Mutating a minibinder against a PadR family regulator

The binder covered a mostly helical surface on a PadR family transcriptional regulator from Bacillota. A proline and a glycine lay beside tyrosine and methionine side chains, with a basic loop and strand along one edge. All structures and binding effects described here were computed, not measured.

Target sequence: MSYSDSPMTEAMYYILLALMNPNHGYQLMALIDQVSKGRIKMGPGTLYGVLTRLQKDELIVIVNDDGRRKTYAITEDGKAALKTEYKRLKDMIKDGSLLEERQ

Starting binder, 92 residues: SEEQIKILKVFKDVIEEYLEKREEYPSTAAAAKVIYSKVKKELEEKGFSEDEYRDLMQQLVIVLGTPPEEFDEALEDFVKWLKKEIKELENQ

Folding the sequences together gives this model.
């Protein structure tokens, strides 16, 4: 028996979500801050560490490199991983619905 | 805080110096070693404790491990982020 997959980290989730449209490094930090309404404060180490990991796992790829800036895009495997995690989170919210009824 | 701003500026200044002089380094590995050592030395000389910069140093170490093709870009983005953080703290 083996298990090989850890749950997707919050950083991985938001980076993949932001790369549903191709983008480059610094802009991802700004976009994630905006999308999360300030809840996610992603630093450059977290950003580039996760980008390297996601490229190695083939969940993202570089689609343009003009010598100065690299543009990343989500792959089909990345979209599948993102959708799987989205469903997991939806199920967790549904399972916790009693918290809304008893407030 | 004034102390947090001083720490952020050490990182910014050392990285900017590298970016100005990048041609002087034989590899990104050599540059990474120098950047790390200079940042650590300056923080220690200014009397900061490791607890005060541990998280930021960890961010730097990860960025310094970026593949050579992305190394300068990652450091440029780090400087942009540092400038934004400094500005936000100055506005508190």
């Amino acid at each position: 028996m083996s298990y090989s997959d850890s749950p997707m980290t919050e950083a991985m989730y938001y980076i993949l979500l932001a790369l549903m449209n191709p983008n480059h490094g610094y802009q991802l930090m700004a976009l994630i801050d905006q999308v999360s309404k300030g809840r996610i404060k992603m630093g450059p180490g977290t950003l580039y560490g996760v980008l390297t990991r996601l490229q190695k796992d083939e969940l993202i790829v570089i689609v343009n490199d003009d010598g100065r800036r690299k543009t990343y895009a989500i792959t089909e495997d990345g979209k599948a991983a993102l959708k799987t995690e989205y469903k997991r989170l939806k199920d967790m919210i549904k399972d916790g619905s009693l918290l809304e009824e008893r407030q | 805080s004034e102390e947090q701003i001083k720490i952020l500026k050490v990182f910014k200044d050392v990285i900017e110096e590298y970016l100005e002089k990048r041609e002087e380094y034989p590899s990104t590995a050599a540059a990474a070693k120098v950047i790390y050592s200079k940042v650590k030395k300056e923080l220690e000389e200014k009397g900061f404790s490791e607890d005060e910069y541990r998280d930021l140093m960890q961010q730097l170490v990860i960025v310094l491990g970026t593949p050579p093709e992305e190394f300068d870009e990652a450091l440029e983005d780090f400087v942009k982020w540092l400038k934004k953080e400094i500005k936000e703290l100055e506005n508190q």

The binder faced this surface with helices 3 and 4. Each mutant was made from the best design so far and compared with it.

The first mutation was Glu70Arg, in helix 4, where the glutamate hydrogen-bonded to target Gln55 and Tyr72 and lay against target Lys70. The variant was predicted to associate about as readily as the starting design and was not kept. Arginine bonded to target Thr52 and Gln55 and rested on Lys70 and Tyr72, apparently an even trade despite the reversed charge.

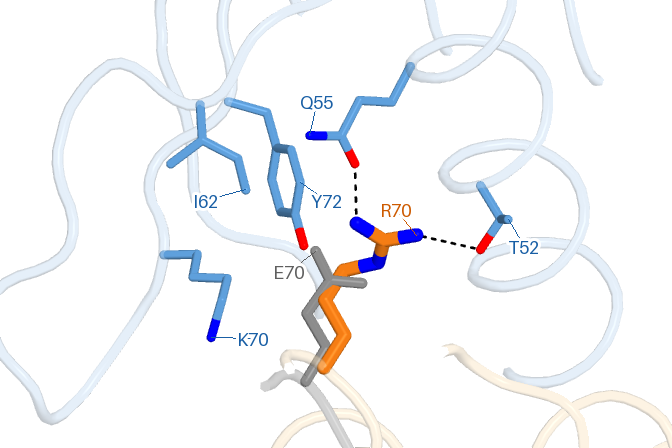
Glu70Arg (old side chain gray, new orange) with target Thr52, Gln55, Lys70 and Tyr72 (blue). The close-ups each come from a single predicted structure, whose polar contacts are dashed; some don't hold up in repeat predictions, and the text doesn't count them.

Gln59Leu changed a helix 3 residue that touched target Gly45 and hydrogen-bonded to its backbone. Introduced into the binder, it gave a severely compromised predicted affinity. The complex could not be modelled reliably. Leucine's side chain cannot hydrogen-bond, so it may have left the target's backbone without a partner.

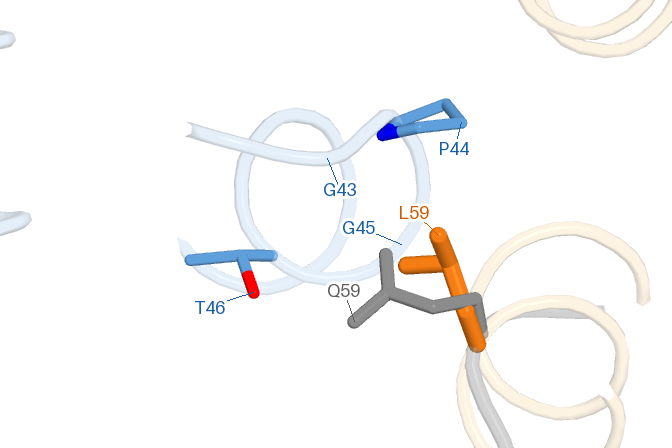
Gln59Leu, laid onto the earlier design's pose, with target Gly43, Pro44, Gly45 and Thr46.

Next came Val63Ile+Glu70Ser+Asp77Gly. Binder Val63 sat on target Pro44, Glu70 bonded to target Gln55 and Tyr72, and Asp77 bonded to target Tyr48 and the Tyr26 backbone while pairing with Arg69. Placed in the best design so far, the set shifted predicted binding very unfavorably. No dependable pose emerged. Glycine removes the aspartate's bonding group and tends to weaken helices, but the three effects could not be separated.

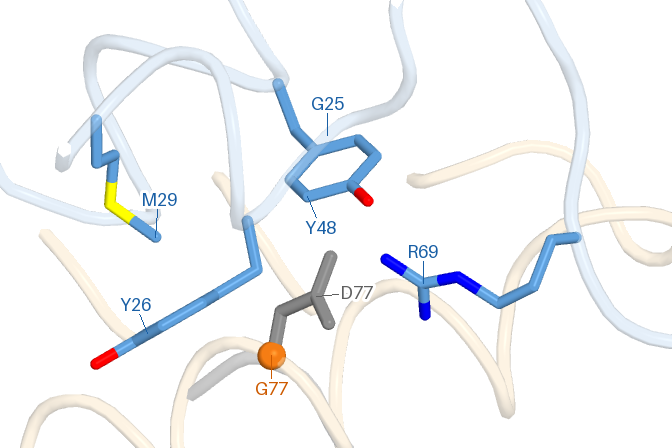
Asp77Gly, laid onto the earlier design's pose, with target Tyr26, Tyr48 and Arg69.

Ala74Arg replaced a small helix 4 residue resting on target Tyr48. By the prediction, it probably impaired binding. Arginine still touched Tyr48, and binder Glu70 gained a salt bridge to target Lys70. However, binder Glu69 and Glu73 lost hydrogen bonds to that lysine, and Asp77 stopped packing against Tyr48, suggesting that the bulk displaced the helix.

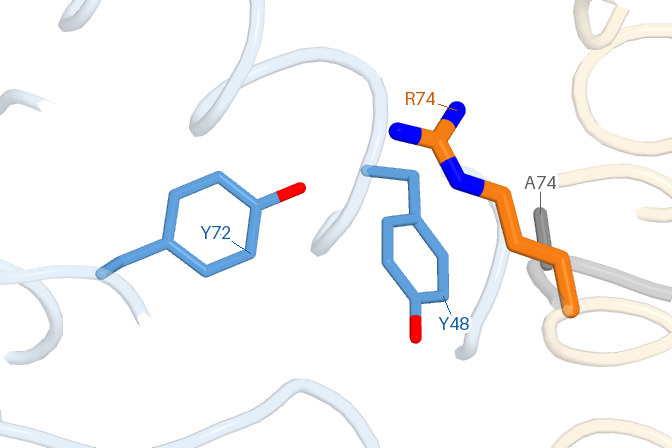
Ala74Arg with target Tyr48 and Tyr72.

In Gln59Glu+Ile62Val+Thr66Val, the original glutamine and isoleucine both touched target Gly45, while the threonine, in the loop after helix 3, only grazed target Tyr48. This mutant showed enhanced target binding in the model and became the best design so far. Glu59 lay against target Gly43 and Gly45 and bonded to the Gly45 backbone and to Thr46. Val62 kept the Gly45 contact, and Val66 settled against Tyr48. A carboxylate suits the exposed backbone amides near a helix's start, and valine suits an aromatic ring, though no single mutation could be credited.

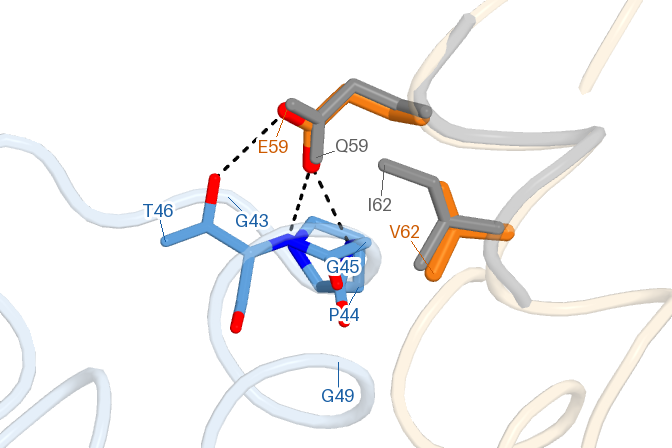
Gln59Glu+Ile62Val with target Gly43, Pro44, Gly45 and Thr46.

Val63Phe enlarged the helix 3 side chain on target Pro44. After this mutation, the computed affinity was much lower. Phenylalanine touched both Pro44 and Gly45, while binder Glu59 no longer packed against Gly45. The ring probably crowded a close-fitting spot.

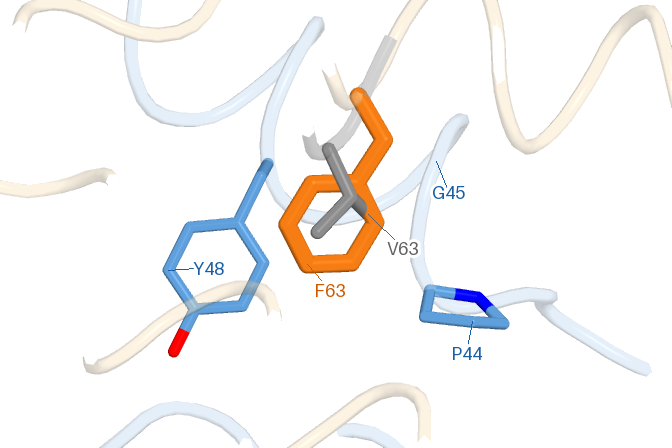
Val63Phe with target Pro44, Gly45 and Tyr48.

Glu59His replaced the carboxylate that bonded to target Gly45 and Thr46. The variant was predicted to associate far less readily than the best design so far. Its placement on the target was uncertain. Histidine can hydrogen-bond, but its ring may lack the reach and geometry of glutamate or glutamine.

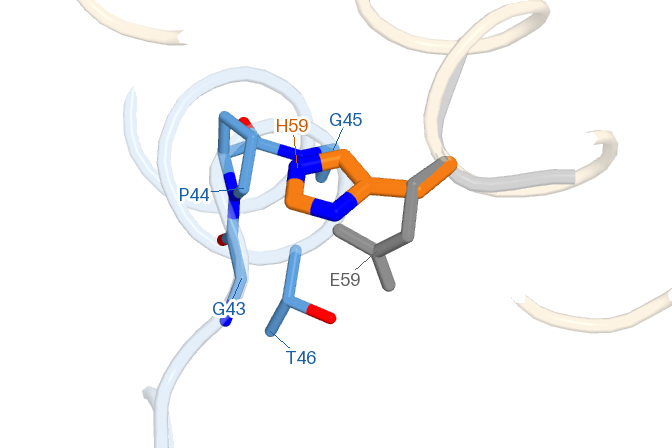
Glu59His, laid onto the earlier design's pose, with target Gly43, Gly45 and Thr46.

Arg22Met altered a helix 1 residue with no lasting target contact. In the binder it gave an essentially conserved predicted affinity and was not retained. Methionine also stayed clear of the target, which likely explains the indifference.

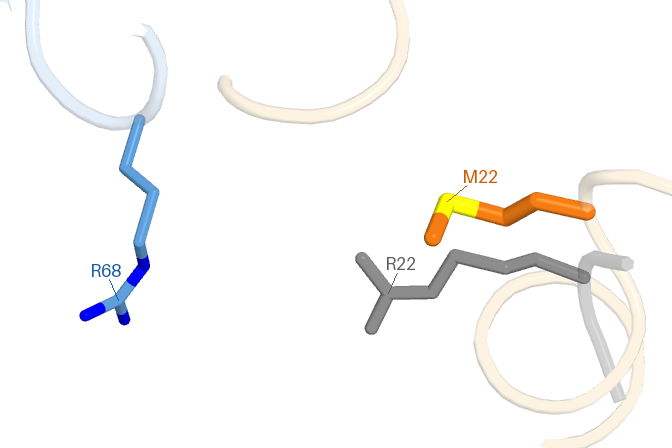
Arg22Met with target Arg68.

Val62Leu+Glu70Gln+Glu73Gln followed. Binder Val62 touched target Gly45, and Glu70 now only lay against target Lys70. Glu73, in helix 4, touched target Arg69 and held Lys70 through its backbone and a salt bridge. The set left modelled binding about where it was and was dropped. Leu62 stayed on Gly45, Gln70 bonded to target Gln55 and Tyr72, and binder Pro67 met target Thr52. Gln73 kept the backbone bond and added one to target Tyr48. These gains may have offset the lost salt bridge.

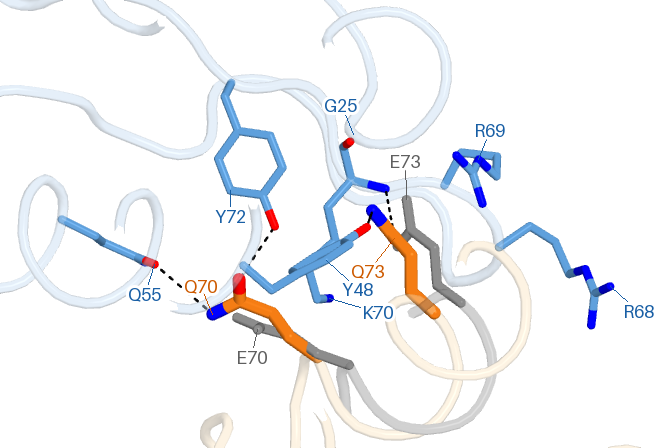
Glu73Gln+Glu70Gln with target Tyr48, Gln55, Arg69, Lys70 and Tyr72.

Val63Tyr put a phenol ring in place of the valine on target Pro44. It probably impaired binding severely, according to the calculation. No trustworthy complex was obtained. As with phenylalanine, an aromatic ring seemed too large here.

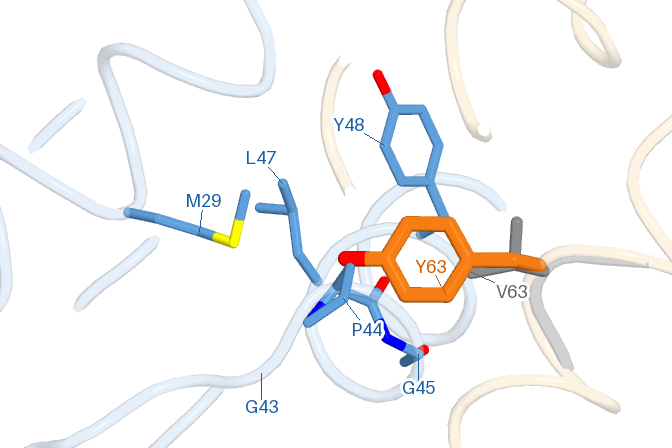
Val63Tyr, laid onto the earlier design's pose, with target Pro44, Gly45 and Tyr48.

Trp81Leu replaced the helix 4 indole that covered target Met29, Gly43 and Pro44. For this mutant, predicted target binding was greatly diminished. Leucine reached target Tyr26, Met29 and Pro44, and binder Glu70 and Glu73 gained contacts, but Glu59 lost its hold on target Gly43 and Gly45. The broad indole may both fill this hydrophobic patch and keep helix 3 seated.

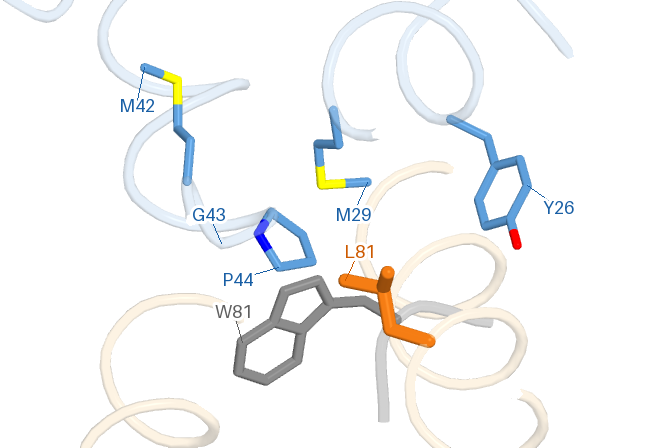
Trp81Leu with target Tyr26, Met29, Gly43 and Pro44.

Glu88Trp lay near the end of helix 4, where the glutamate had no persistent target contact. Afterwards, the computed affinity was about the same, and the mutation was left out. Binder Glu70 gained a bond to target Gln55, but the tryptophan itself found no steady partner, presumably being too far from the interface.

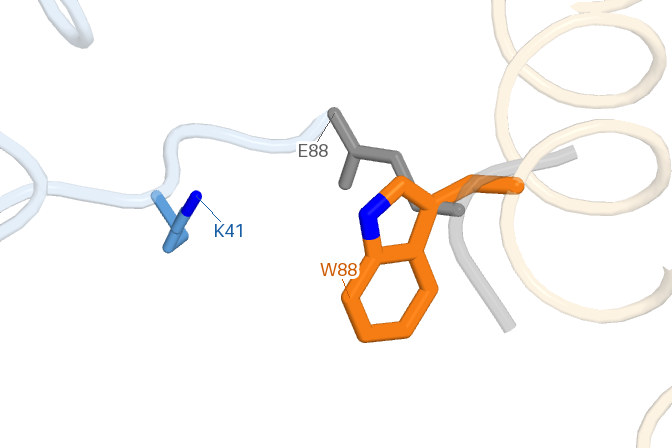
Glu88Trp with target Lys41.

Glu69Ser changed a helix 4 residue whose backbone hydrogen-bonded to target Lys70. The variant was expected to associate about as readily as the best design so far and was not adopted. Serine made the same bond, which evidently did not depend on the side chain.

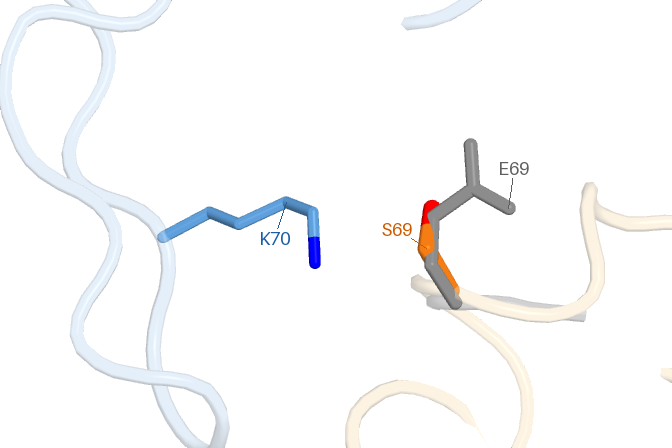
Glu69Ser with target Lys70.

Lys84His replaced a helix 4 lysine that formed a salt bridge with target Asp33. Once introduced, it gave a roughly conserved modelled affinity and was set aside. Histidine lost the bridge and only brushed target Tyr26. The ion pair probably contributed little, as is common at a solvent-exposed rim.

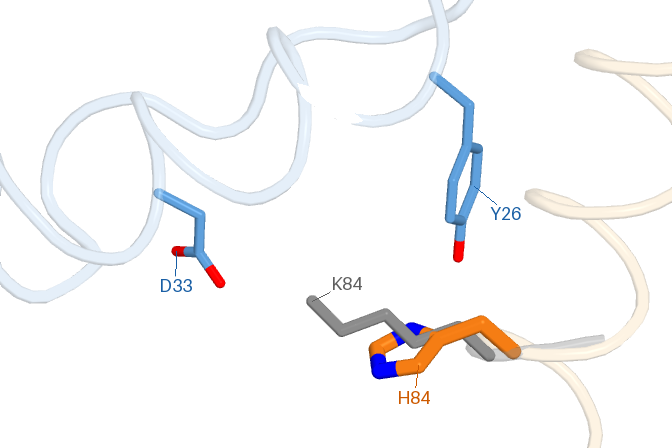
Lys84His with target Tyr26 and Asp33.

Glu70Met replaced the glutamate leaning on target Lys70. Placed in the best design so far, it shifted predicted binding favorably and was carried forward. Methionine nestled against target Leu51, Thr52 and Tyr72. Binder Pro67 met Thr52, and Glu73 bonded to target Tyr48 while losing touch with Arg69, and Glu59 gave up its bonds to target Thr46. A flexible nonpolar chain likely suited this partly hydrophobic patch better than glutamate, arginine or glutamine, none of which reached Leu51.

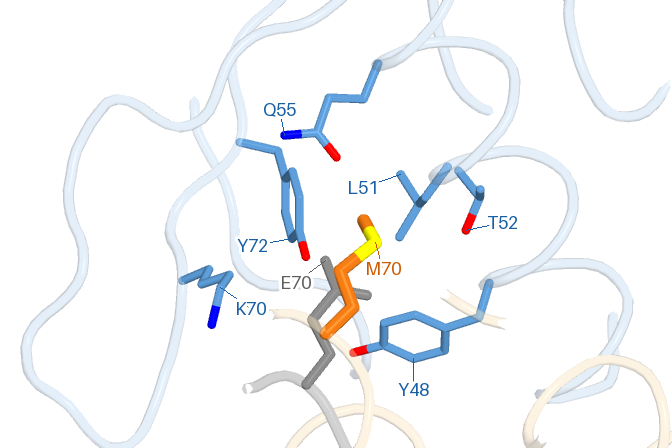
Glu70Met with target Leu51, Thr52, Lys70 and Tyr72.

In Glu44Lys+Ala74Arg+Asp77Glu, the helix 2 glutamate had no regular target contact, the alanine rested on target Tyr48, and the aspartate bonded to Tyr48 and the target's Tyr26 backbone. The prediction was that the combination probably did great harm to binding. The binder could not be placed with confidence. Ala74Arg had already been unfavorable alone, and lengthening Asp77 may have spoiled its bonds, though that was not tested separately.

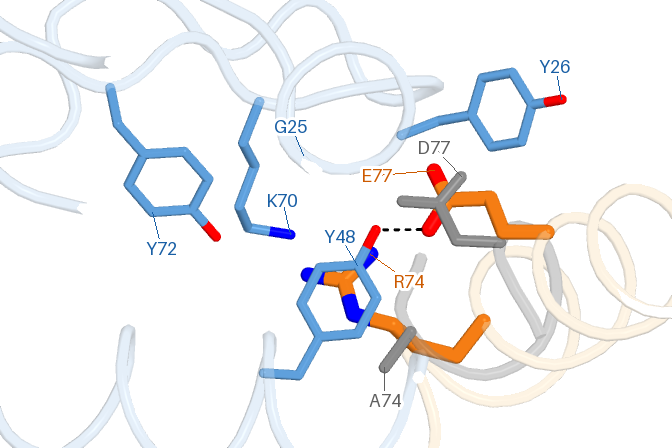
Asp77Glu+Ala74Arg with target Tyr26, Tyr48 and Tyr72.

Glu59Pro replaced the residue touching target Gly43 and bonding to the Gly45 backbone. This mutant's computed target binding was sharply diminished. No reliable arrangement was found. Like leucine, proline offers no side-chain hydrogen bond, and it may also have kinked helix 3.

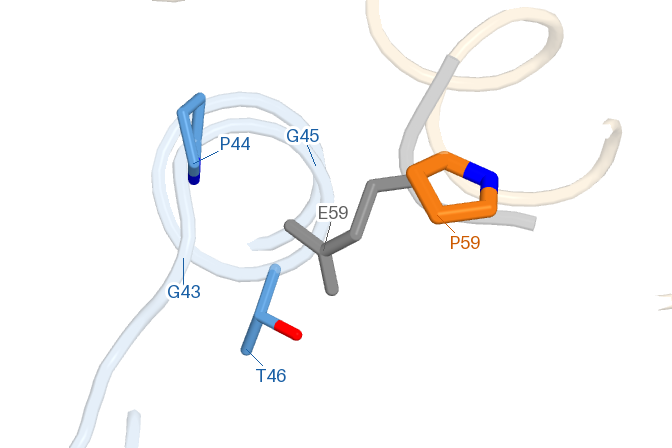
Glu59Pro with target Gly43, Pro44, Gly45 and Thr46.

Val63His+Glu73Arg+Trp81Tyr changed the valine on target Pro44, the glutamate bonded to target Tyr48 and the Lys70 backbone, and the tryptophan on target Met29 and Pro44. After these mutations, the predicted affinity was far lower. The pose was again unresolved. A ring at binder position 63, a positive charge near target Arg69 and Lys70, and a smaller aromatic at binder position 81 could each have contributed.

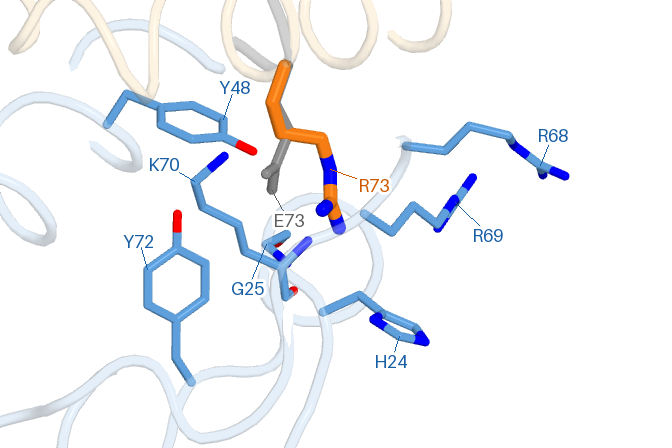
Glu73Arg, laid onto the earlier design's pose, with target Tyr48, Arg69 and Lys70.

The best design overall was Gln59Glu+Ile62Val+Thr66Val+Glu70Met. It had a confidently modelled interface and was predicted to bind far better than the starting design.

Final binder: SEEQIKILKVFKDVIEEYLEKREEYPSTAAAAKVIYSKVKKELEEKGFSEDEYRDLMQELVVVLGVPPEMFDEALEDFVKWLKKEIKELENQ

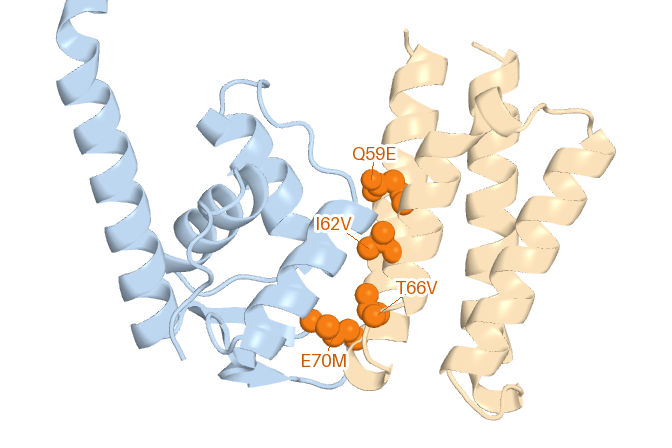
The whole final complex, with the target pale blue, the binder pale orange and the side chains that differ from the start as orange spheres.

The predictions favored a close fit around target Pro44 and Gly45. At binder position 59 they favored glutamate or glutamine, bonding to the Gly45 backbone, over leucine, histidine or proline. They preferred a compact valine to aromatic rings at 63, and tryptophan to leucine at 81, over target Met29 and Pro44. Binder Phe78 also touched Pro44 but was never varied.

Around target Tyr48, the favored design had a small alanine at binder position 74, valine at 66, and hydrogen-bonding side chains at Glu73 and Asp77, although the last three were changed only in combinations. Arginine at 74 was best avoided. At binder position 70, the predictions favored nonpolar methionine against target Leu51, Thr52 and Tyr72, while binder positions 22, 69, 84 and 88 tolerated the substitutions tried without an expected gain.